# Fitting a minibinder to a bacteriocin immunity protein

The starting design is a 64-residue minibinder that lays its second and third helices against a bacteriocin immunity protein from Acinetobacter. Every structure and binding verdict here is a prediction from a modelled interface, not a measurement.

Target: MNFEEFDQLIERMSREGEYAKVDIILDNKINEILMLDEAEISKYLFLYASLAGDMESLDRFDRLFEQAVALGKANKSDLKMYENLSPANRWL

Starting design: MTETERGFRILDEAIERAEARVAADPGDRVAKWYLSLLRFGREIGPSDNPDHRDQFRRVVRRAR

Backbone model:
């Protein structure tokens, strides 16, 4: 599934409230998202965060974000978003 | 009422519910994350930045 088809599917499932099914689709796309350049990846970092609904999907968001940071693809805005949304902030 | 103002009302109501959920169970990490997402949306809602406007709409949809 290309990114255009992926984006359309995620948008439709989000409108329909199909969040549990979205998890499988997101998990299968992580490696392709990490291949995107810095300018393109930020939208998907937030998308994963916004679609999380349980501990498994939160772990998936953390994994994607940590890998993006390790690759040097998380910009300053992404880092601020992650600080606000990180599972670590839920302890405060 | 504008679309943005309606979105703020939706977020403020959802934040109140999420704060109550966290207060009832401080160990609920998912509720704490959800509260953080709602607060992030509320913080960026006044911004005219196109990315923030897209993020705001997505958070409001989640809060409905």

On binder helix 2, W33, L37 and F40 cover a largely nonpolar surface that includes target F46, L58, M81 and L85. Helix 3 also meets F46, while its arginines reach target E11 and the backbone of S50 and A52. Each new design is made from the best one so far, the parent, and compared with it.

## Along the two contact helices

The first design is E13A/D25N/V30E. Binder E13 and D25 have no lasting target contacts, while V30 rests against target D54 and M55. By the model's reckoning, it binds more weakly than the parent. No reliable bound structure emerges, so the contacts cannot explain why.

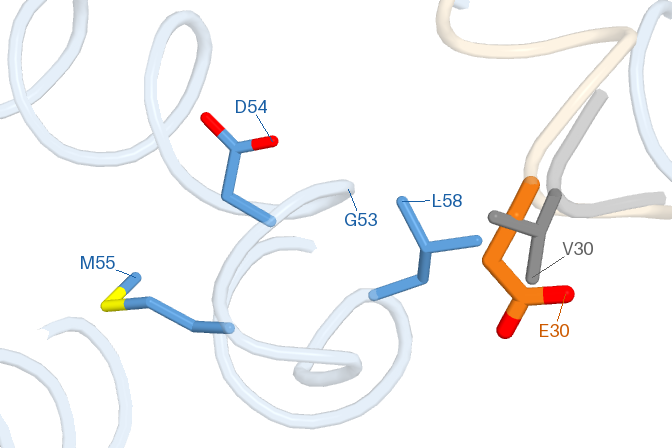
V30E beside target D54 and M55, with the old side chain gray, the new one orange and target residues blue. These views use one predicted model apiece and draw its polar contacts as dashes; the discussion ignores those that don't recur across predictions.

V59M/R61E changes a valine touching target F46 and an arginine that pairs with target E11 and lies against S14 and R15. This is probably a worse binder. M59 only grazes target S50, E61 has no steady partner, and binder L37 leaves F46. New contacts from binder D51 and H52 apparently fail to compensate.

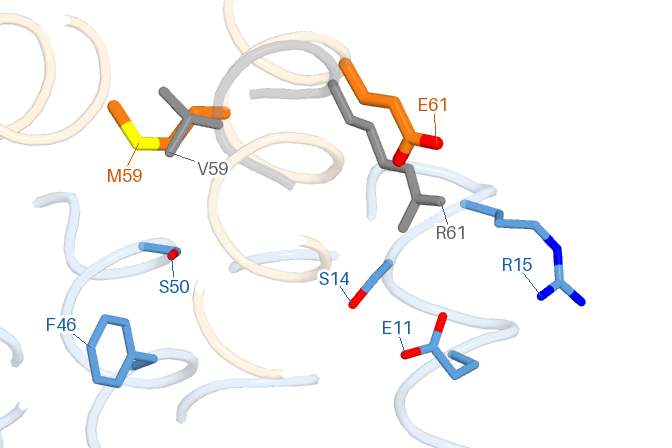
V59M/R61E with target E11, S14, R15, F46 and S50.

In K32M/F40V/Q55T, the original lysine has no steady contact, F40 meets target F46, M81 and N84, and Q55 also touches F46. The predicted result is a loss, with an uncertain binding position. Valine may be too short to replace the ring, though no mutation is isolated.

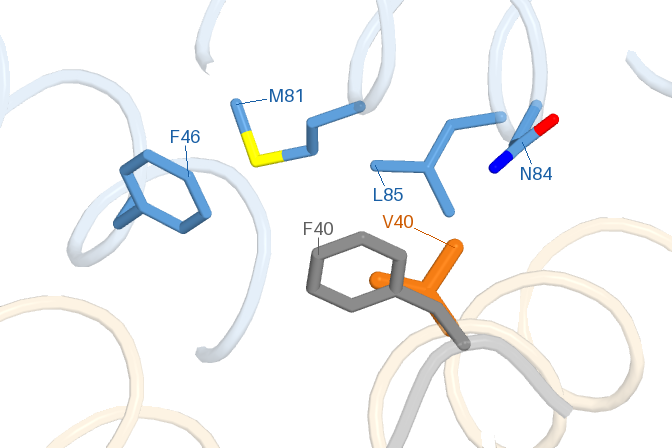
F40V near target F46, M81, N84 and L85.

W33L/F40L/R61Y changes the same phenylalanine, the R61 that pairs with target E11, and a tryptophan lying against target A49, A52 and L58. It is likely a far poorer binder, and the model cannot place it confidently. Removing two aromatic rings from helix 2 plausibly leaves the interface underfilled.

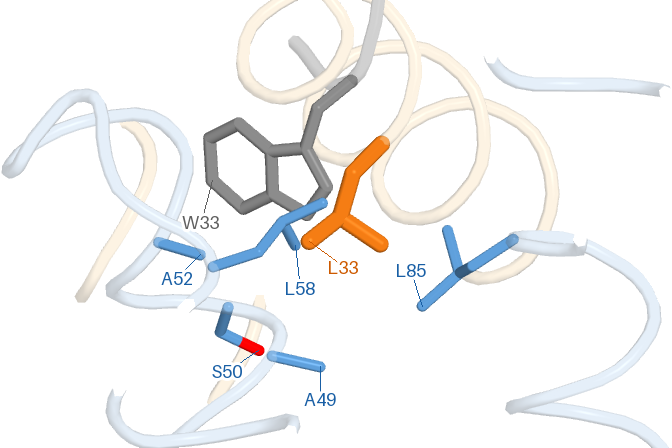
W33L among target A49, A52, L58 and L85.

## Around target F46 and L85

Q55M/R61E replaces the glutamine on target F46 and, again, the arginine paired with target E11. The model rates it a far stronger binder, and it becomes the parent. Binder M55 contacts target F46, A49 and S50, binder D51 settles against target S42, K43 and F46, and E61 merely brushes target S14. Since R61E also appears in a losing design, methionine is the likelier cause: its flexible, nonpolar chain suits an aromatic neighbour.

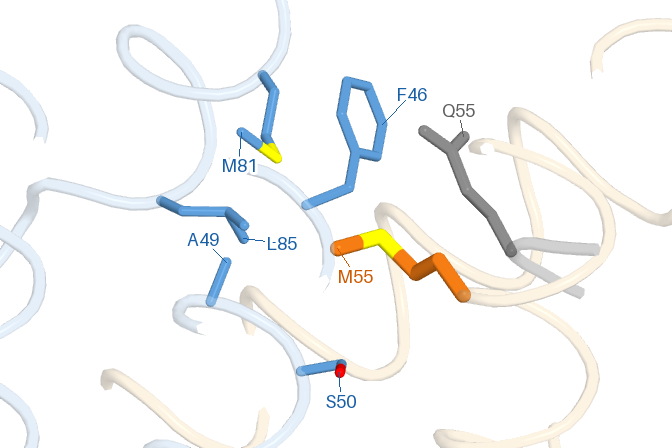
Q55M with target F46, A49, S50 and M81.

Next comes L37F/H52R/R57S. In the parent, L37 touches target L85, H52 meets target F46 and hydrogen-bonds to S77, and R57 forms a salt bridge with target E11. Predicted binding is much worse. F37 adds contacts with target F46 and S50, but R52 barely reaches S77, the salt bridge disappears, and binder D51 loses its packing. Those losses may outweigh anything the ring adds.

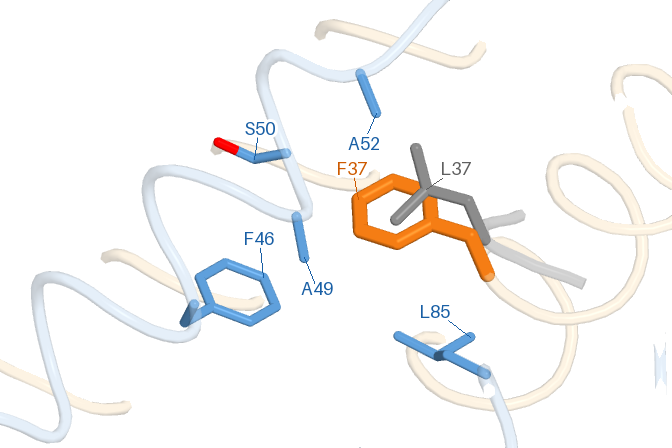
L37F beside target F46, S50 and L85.

L37S/F40M alters two residues touching target L85, with F40 also covering F46, M81 and N84. The computed result is a large loss, without a dependable bound arrangement. A small polar serine and a ringless methionine probably cover this greasy patch poorly.

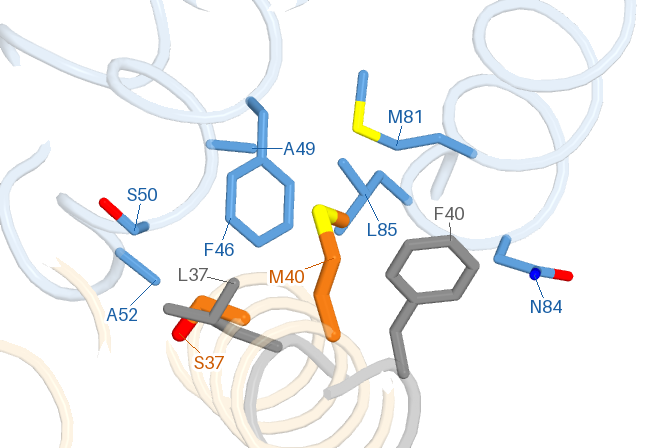
L37S/F40M with target F46, M81, N84 and L85.

## Helix 2 and the target's loops

V30E/K32R/F40Y changes the valine on target D54 and M55, a lysine now touching target W91, and that same phenylalanine. The prediction is better binding, and all three carry forward. E30 keeps valine's contacts and adds a hydrogen bond to the backbone of target M55, R32 bonds to the backbone of target R90, and Y40 retains M81 and N84. The new bonds may explain the gain, despite a lost salt bridge between binder E43 and target K80.

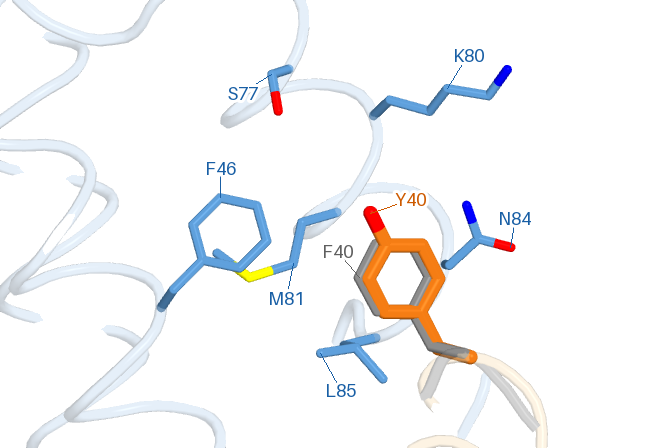
F40Y near target F46, K80, M81 and N84.

E30F/H52N swaps that backbone-bonding glutamate and the histidine on target F46. In the model, binding is weaker than the parent's. F30 lies against target G53, D54 and M55, but its ring cannot supply the hydrogen bond. N52 only skims F46, and binder W33 loses its bond to target A52 and some packing, so the cost may be spread across several sites.

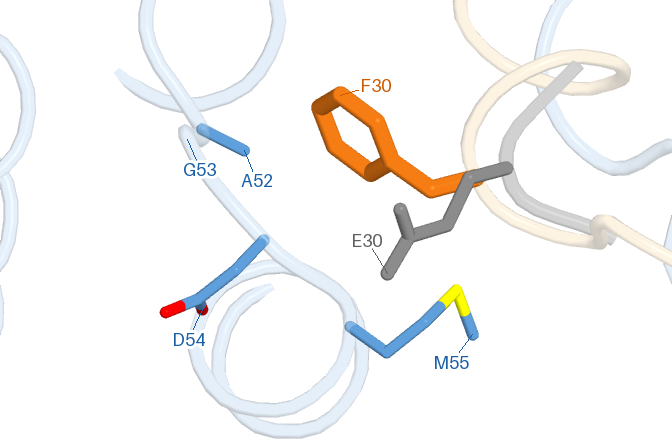
E30F alongside target A52, G53, D54 and M55.

Before W33V/L37V, the tryptophan sits among target A49, A52, L58, F61, L85 and R90, and the leucine touches S50 and L85. The variant is probably a much worse binder, and its placement is unresolved. Valine likely lacks the reach for these sites, and it is also less comfortable in a helix.

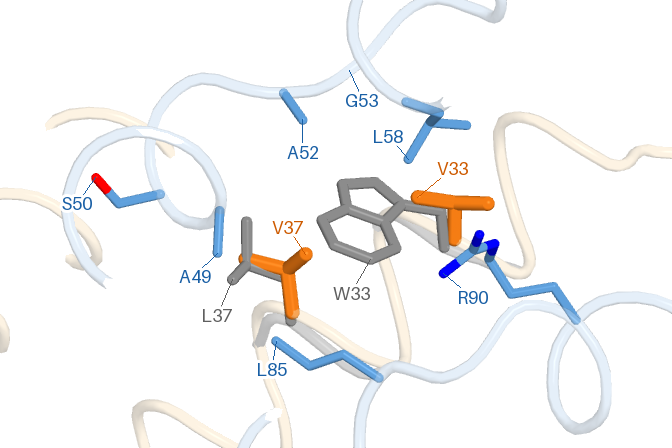
W33V/L37V overlaid on the parent's pose, with target S50, A52, L58 and L85.

W33F/S36D/H52E changes that tryptophan, a serine lightly touching target N84 and L85, and the histidine on target F46. Modelled binding falls sharply. F33 keeps part of the tryptophan's packing and E52 still meets F46, but D36 makes only glancing contacts, and binder E30 lets go of target D54 and M55. The added acids may be costly beside nonpolar surface.

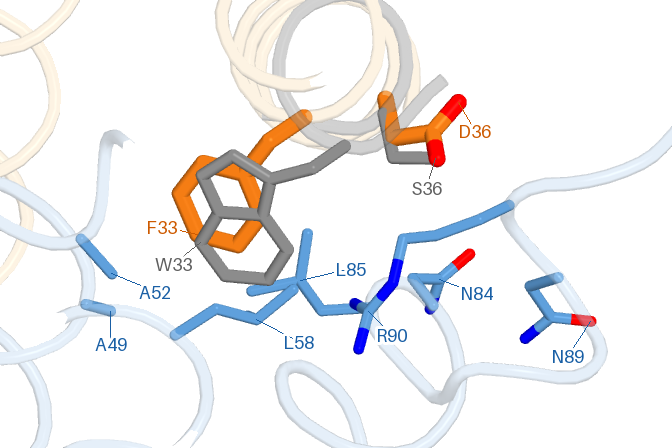
W33F/S36D with target A52, L58, N84, L85 and N89.

E30R/L37R puts arginines in place of the glutamate on target D54 and M55 and the leucine on target S50 and L85. It is expected to bind far more poorly. R37 hydrogen-bonds to the target backbone at S50 and A52 but abandons L85, while binder R62 loses its own S50 bond. R30 makes only faint contact. The new bonds seem to come at the expense of existing ones.

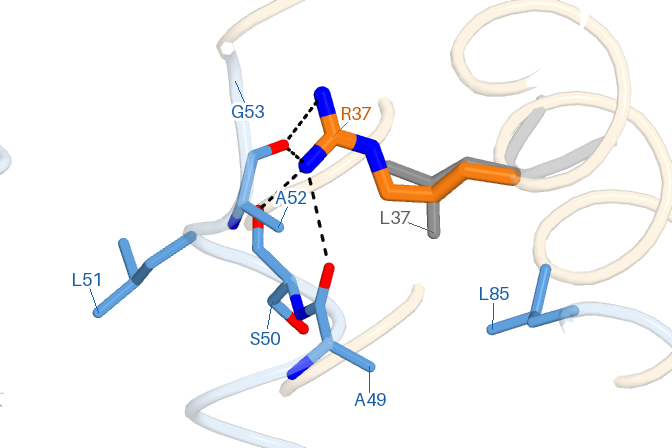
L37R near target S50, A52 and L85.

L37M/R62E changes the same leucine and the arginine that bonds to the backbone of target S50 and A52. The model judges it far weaker and finds no convincing fit. Glutamate cannot donate hydrogen bonds to backbone carbonyls as arginine can, a plausible cause, though methionine may contribute.

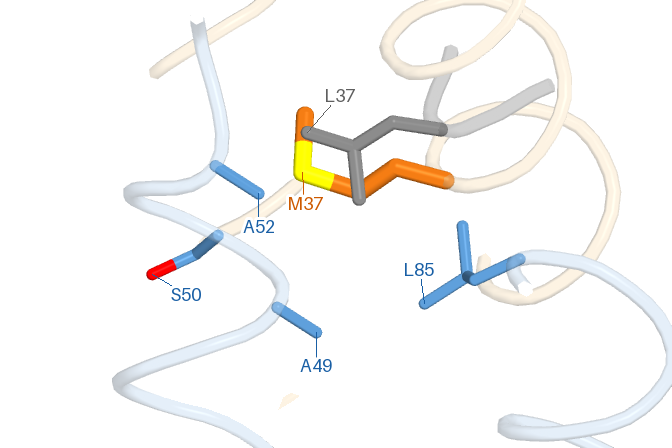
L37M beside target A49, S50, A52 and L85.

## The target's tail and the helix 3 edge

R32W/W33F/D51N replaces the arginine bonded to target R90, the tryptophan between target A52 and L85, and the aspartate on target S42, K43 and F46. It is predicted to bind better and becomes the parent. W32 spreads across target R90, W91 and L92, F33 preserves most of the old packing, and N51 keeps aspartate's contacts. Broader coverage of the target's tail may drive the gain. Phenylalanine evidently can serve at 33, which points toward S36D or H52E in the earlier loss.

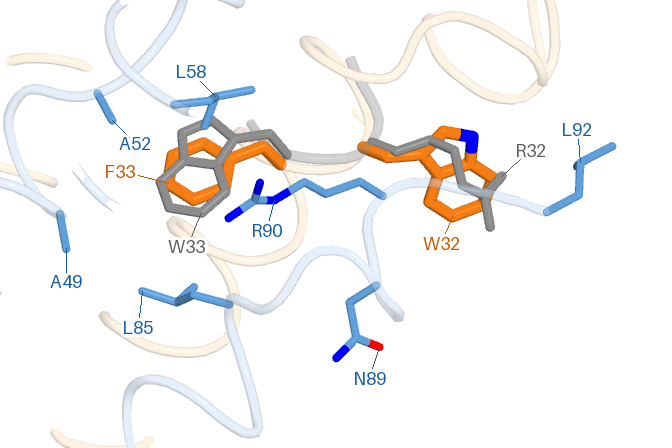
R32W/W33F with target A52, L58, L85, R90 and L92.

Next is E30S/S36G/R58L. E30 and S36 bond to the target backbone at M55 and N89, respectively, while R58 pairs with target E11 and touches L47 and S50. The computed outcome is a large loss. S30 and G36 barely reach the target, and binder L58 retains only S50. Losing those polar links is the likely cause, and glycine may also loosen the helix.

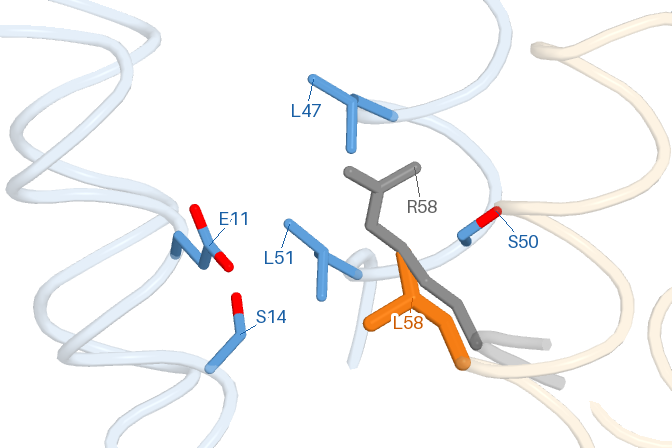
R58L near target E11, L47 and S50.

R29F/W32I changes an arginine resting on target M55 and the tryptophan across the tail. Predicted binding is on par with the parent, which stays. F29 adds target L58, while I32 keeps only R90, so a gain at one site may offset a loss at the other.

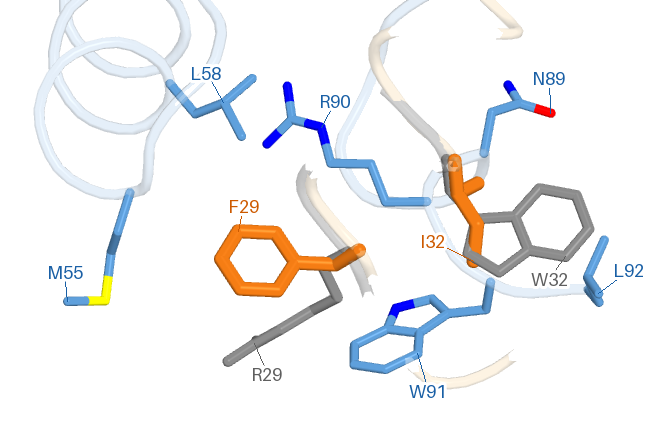
R29F/W32I with target M55, L58, R90, W91 and L92.

N51L/R58K/R62T alters the asparagine on target S42, K43 and F46, an arginine paired with target E11, and the arginine bonded to target S50 and A52. By the model's estimate it is far weaker, with no trustworthy bound structure. Threonine is probably too short for those backbone bonds, although the other mutations may share responsibility.

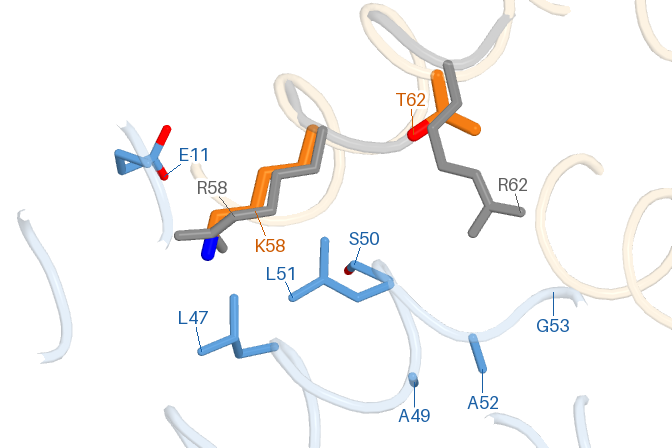
R58K/R62T overlaid on the parent's pose, with target E11, L47, S50 and A52.

## What this target wants

The best design comes from R32W/W33F/D51N and is predicted to bind far better than the start. Altogether it carries V30E/K32W/W33F/F40Y/D51N/Q55M/R61E.

Final design: MTETERGFRILDEAIERAEARVAADPGDREAWFYLSLLRYGREIGPSDNPNHRDMFRRVVERAR

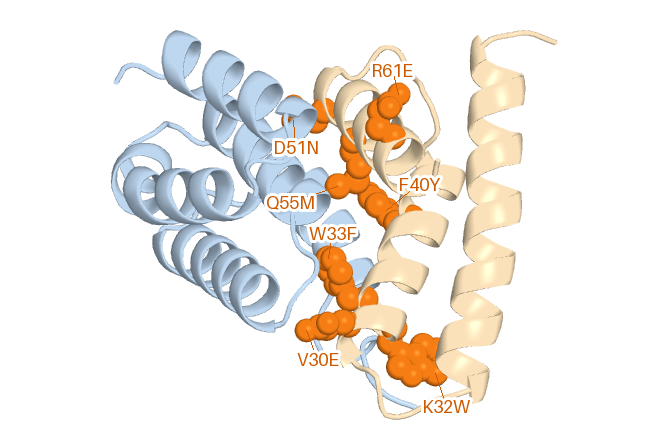
The final complex, with the target pale blue, the binder pale orange and side chains that differ from the start as orange spheres.

Because mutations always come in groups here, single-position preferences remain inferences. The predictions favor a nonpolar centre: an aromatic ring at binder 33 against target L58, F61 and L85, leucine at 37, an aromatic at 40 over target M81 and N84, and methionine at 55 on target F46. Tryptophan at 32 extends the packing to the target's tail.

Around that centre, they favor hydrogen bonds from binder E30, S36 and R62 to the target backbone, salt bridges from R57 and R58 to target E11, and N51 and H52 beside target F46. Binder 61 need not be positive, and 29 appears adaptable.

The predictions argue against trading the rings at 33 and 40 for aliphatic side chains, replacing L37 or H52, or removing the polar links at the rim. Added bulk looks most useful where it reaches new surface and leaves those interactions in place.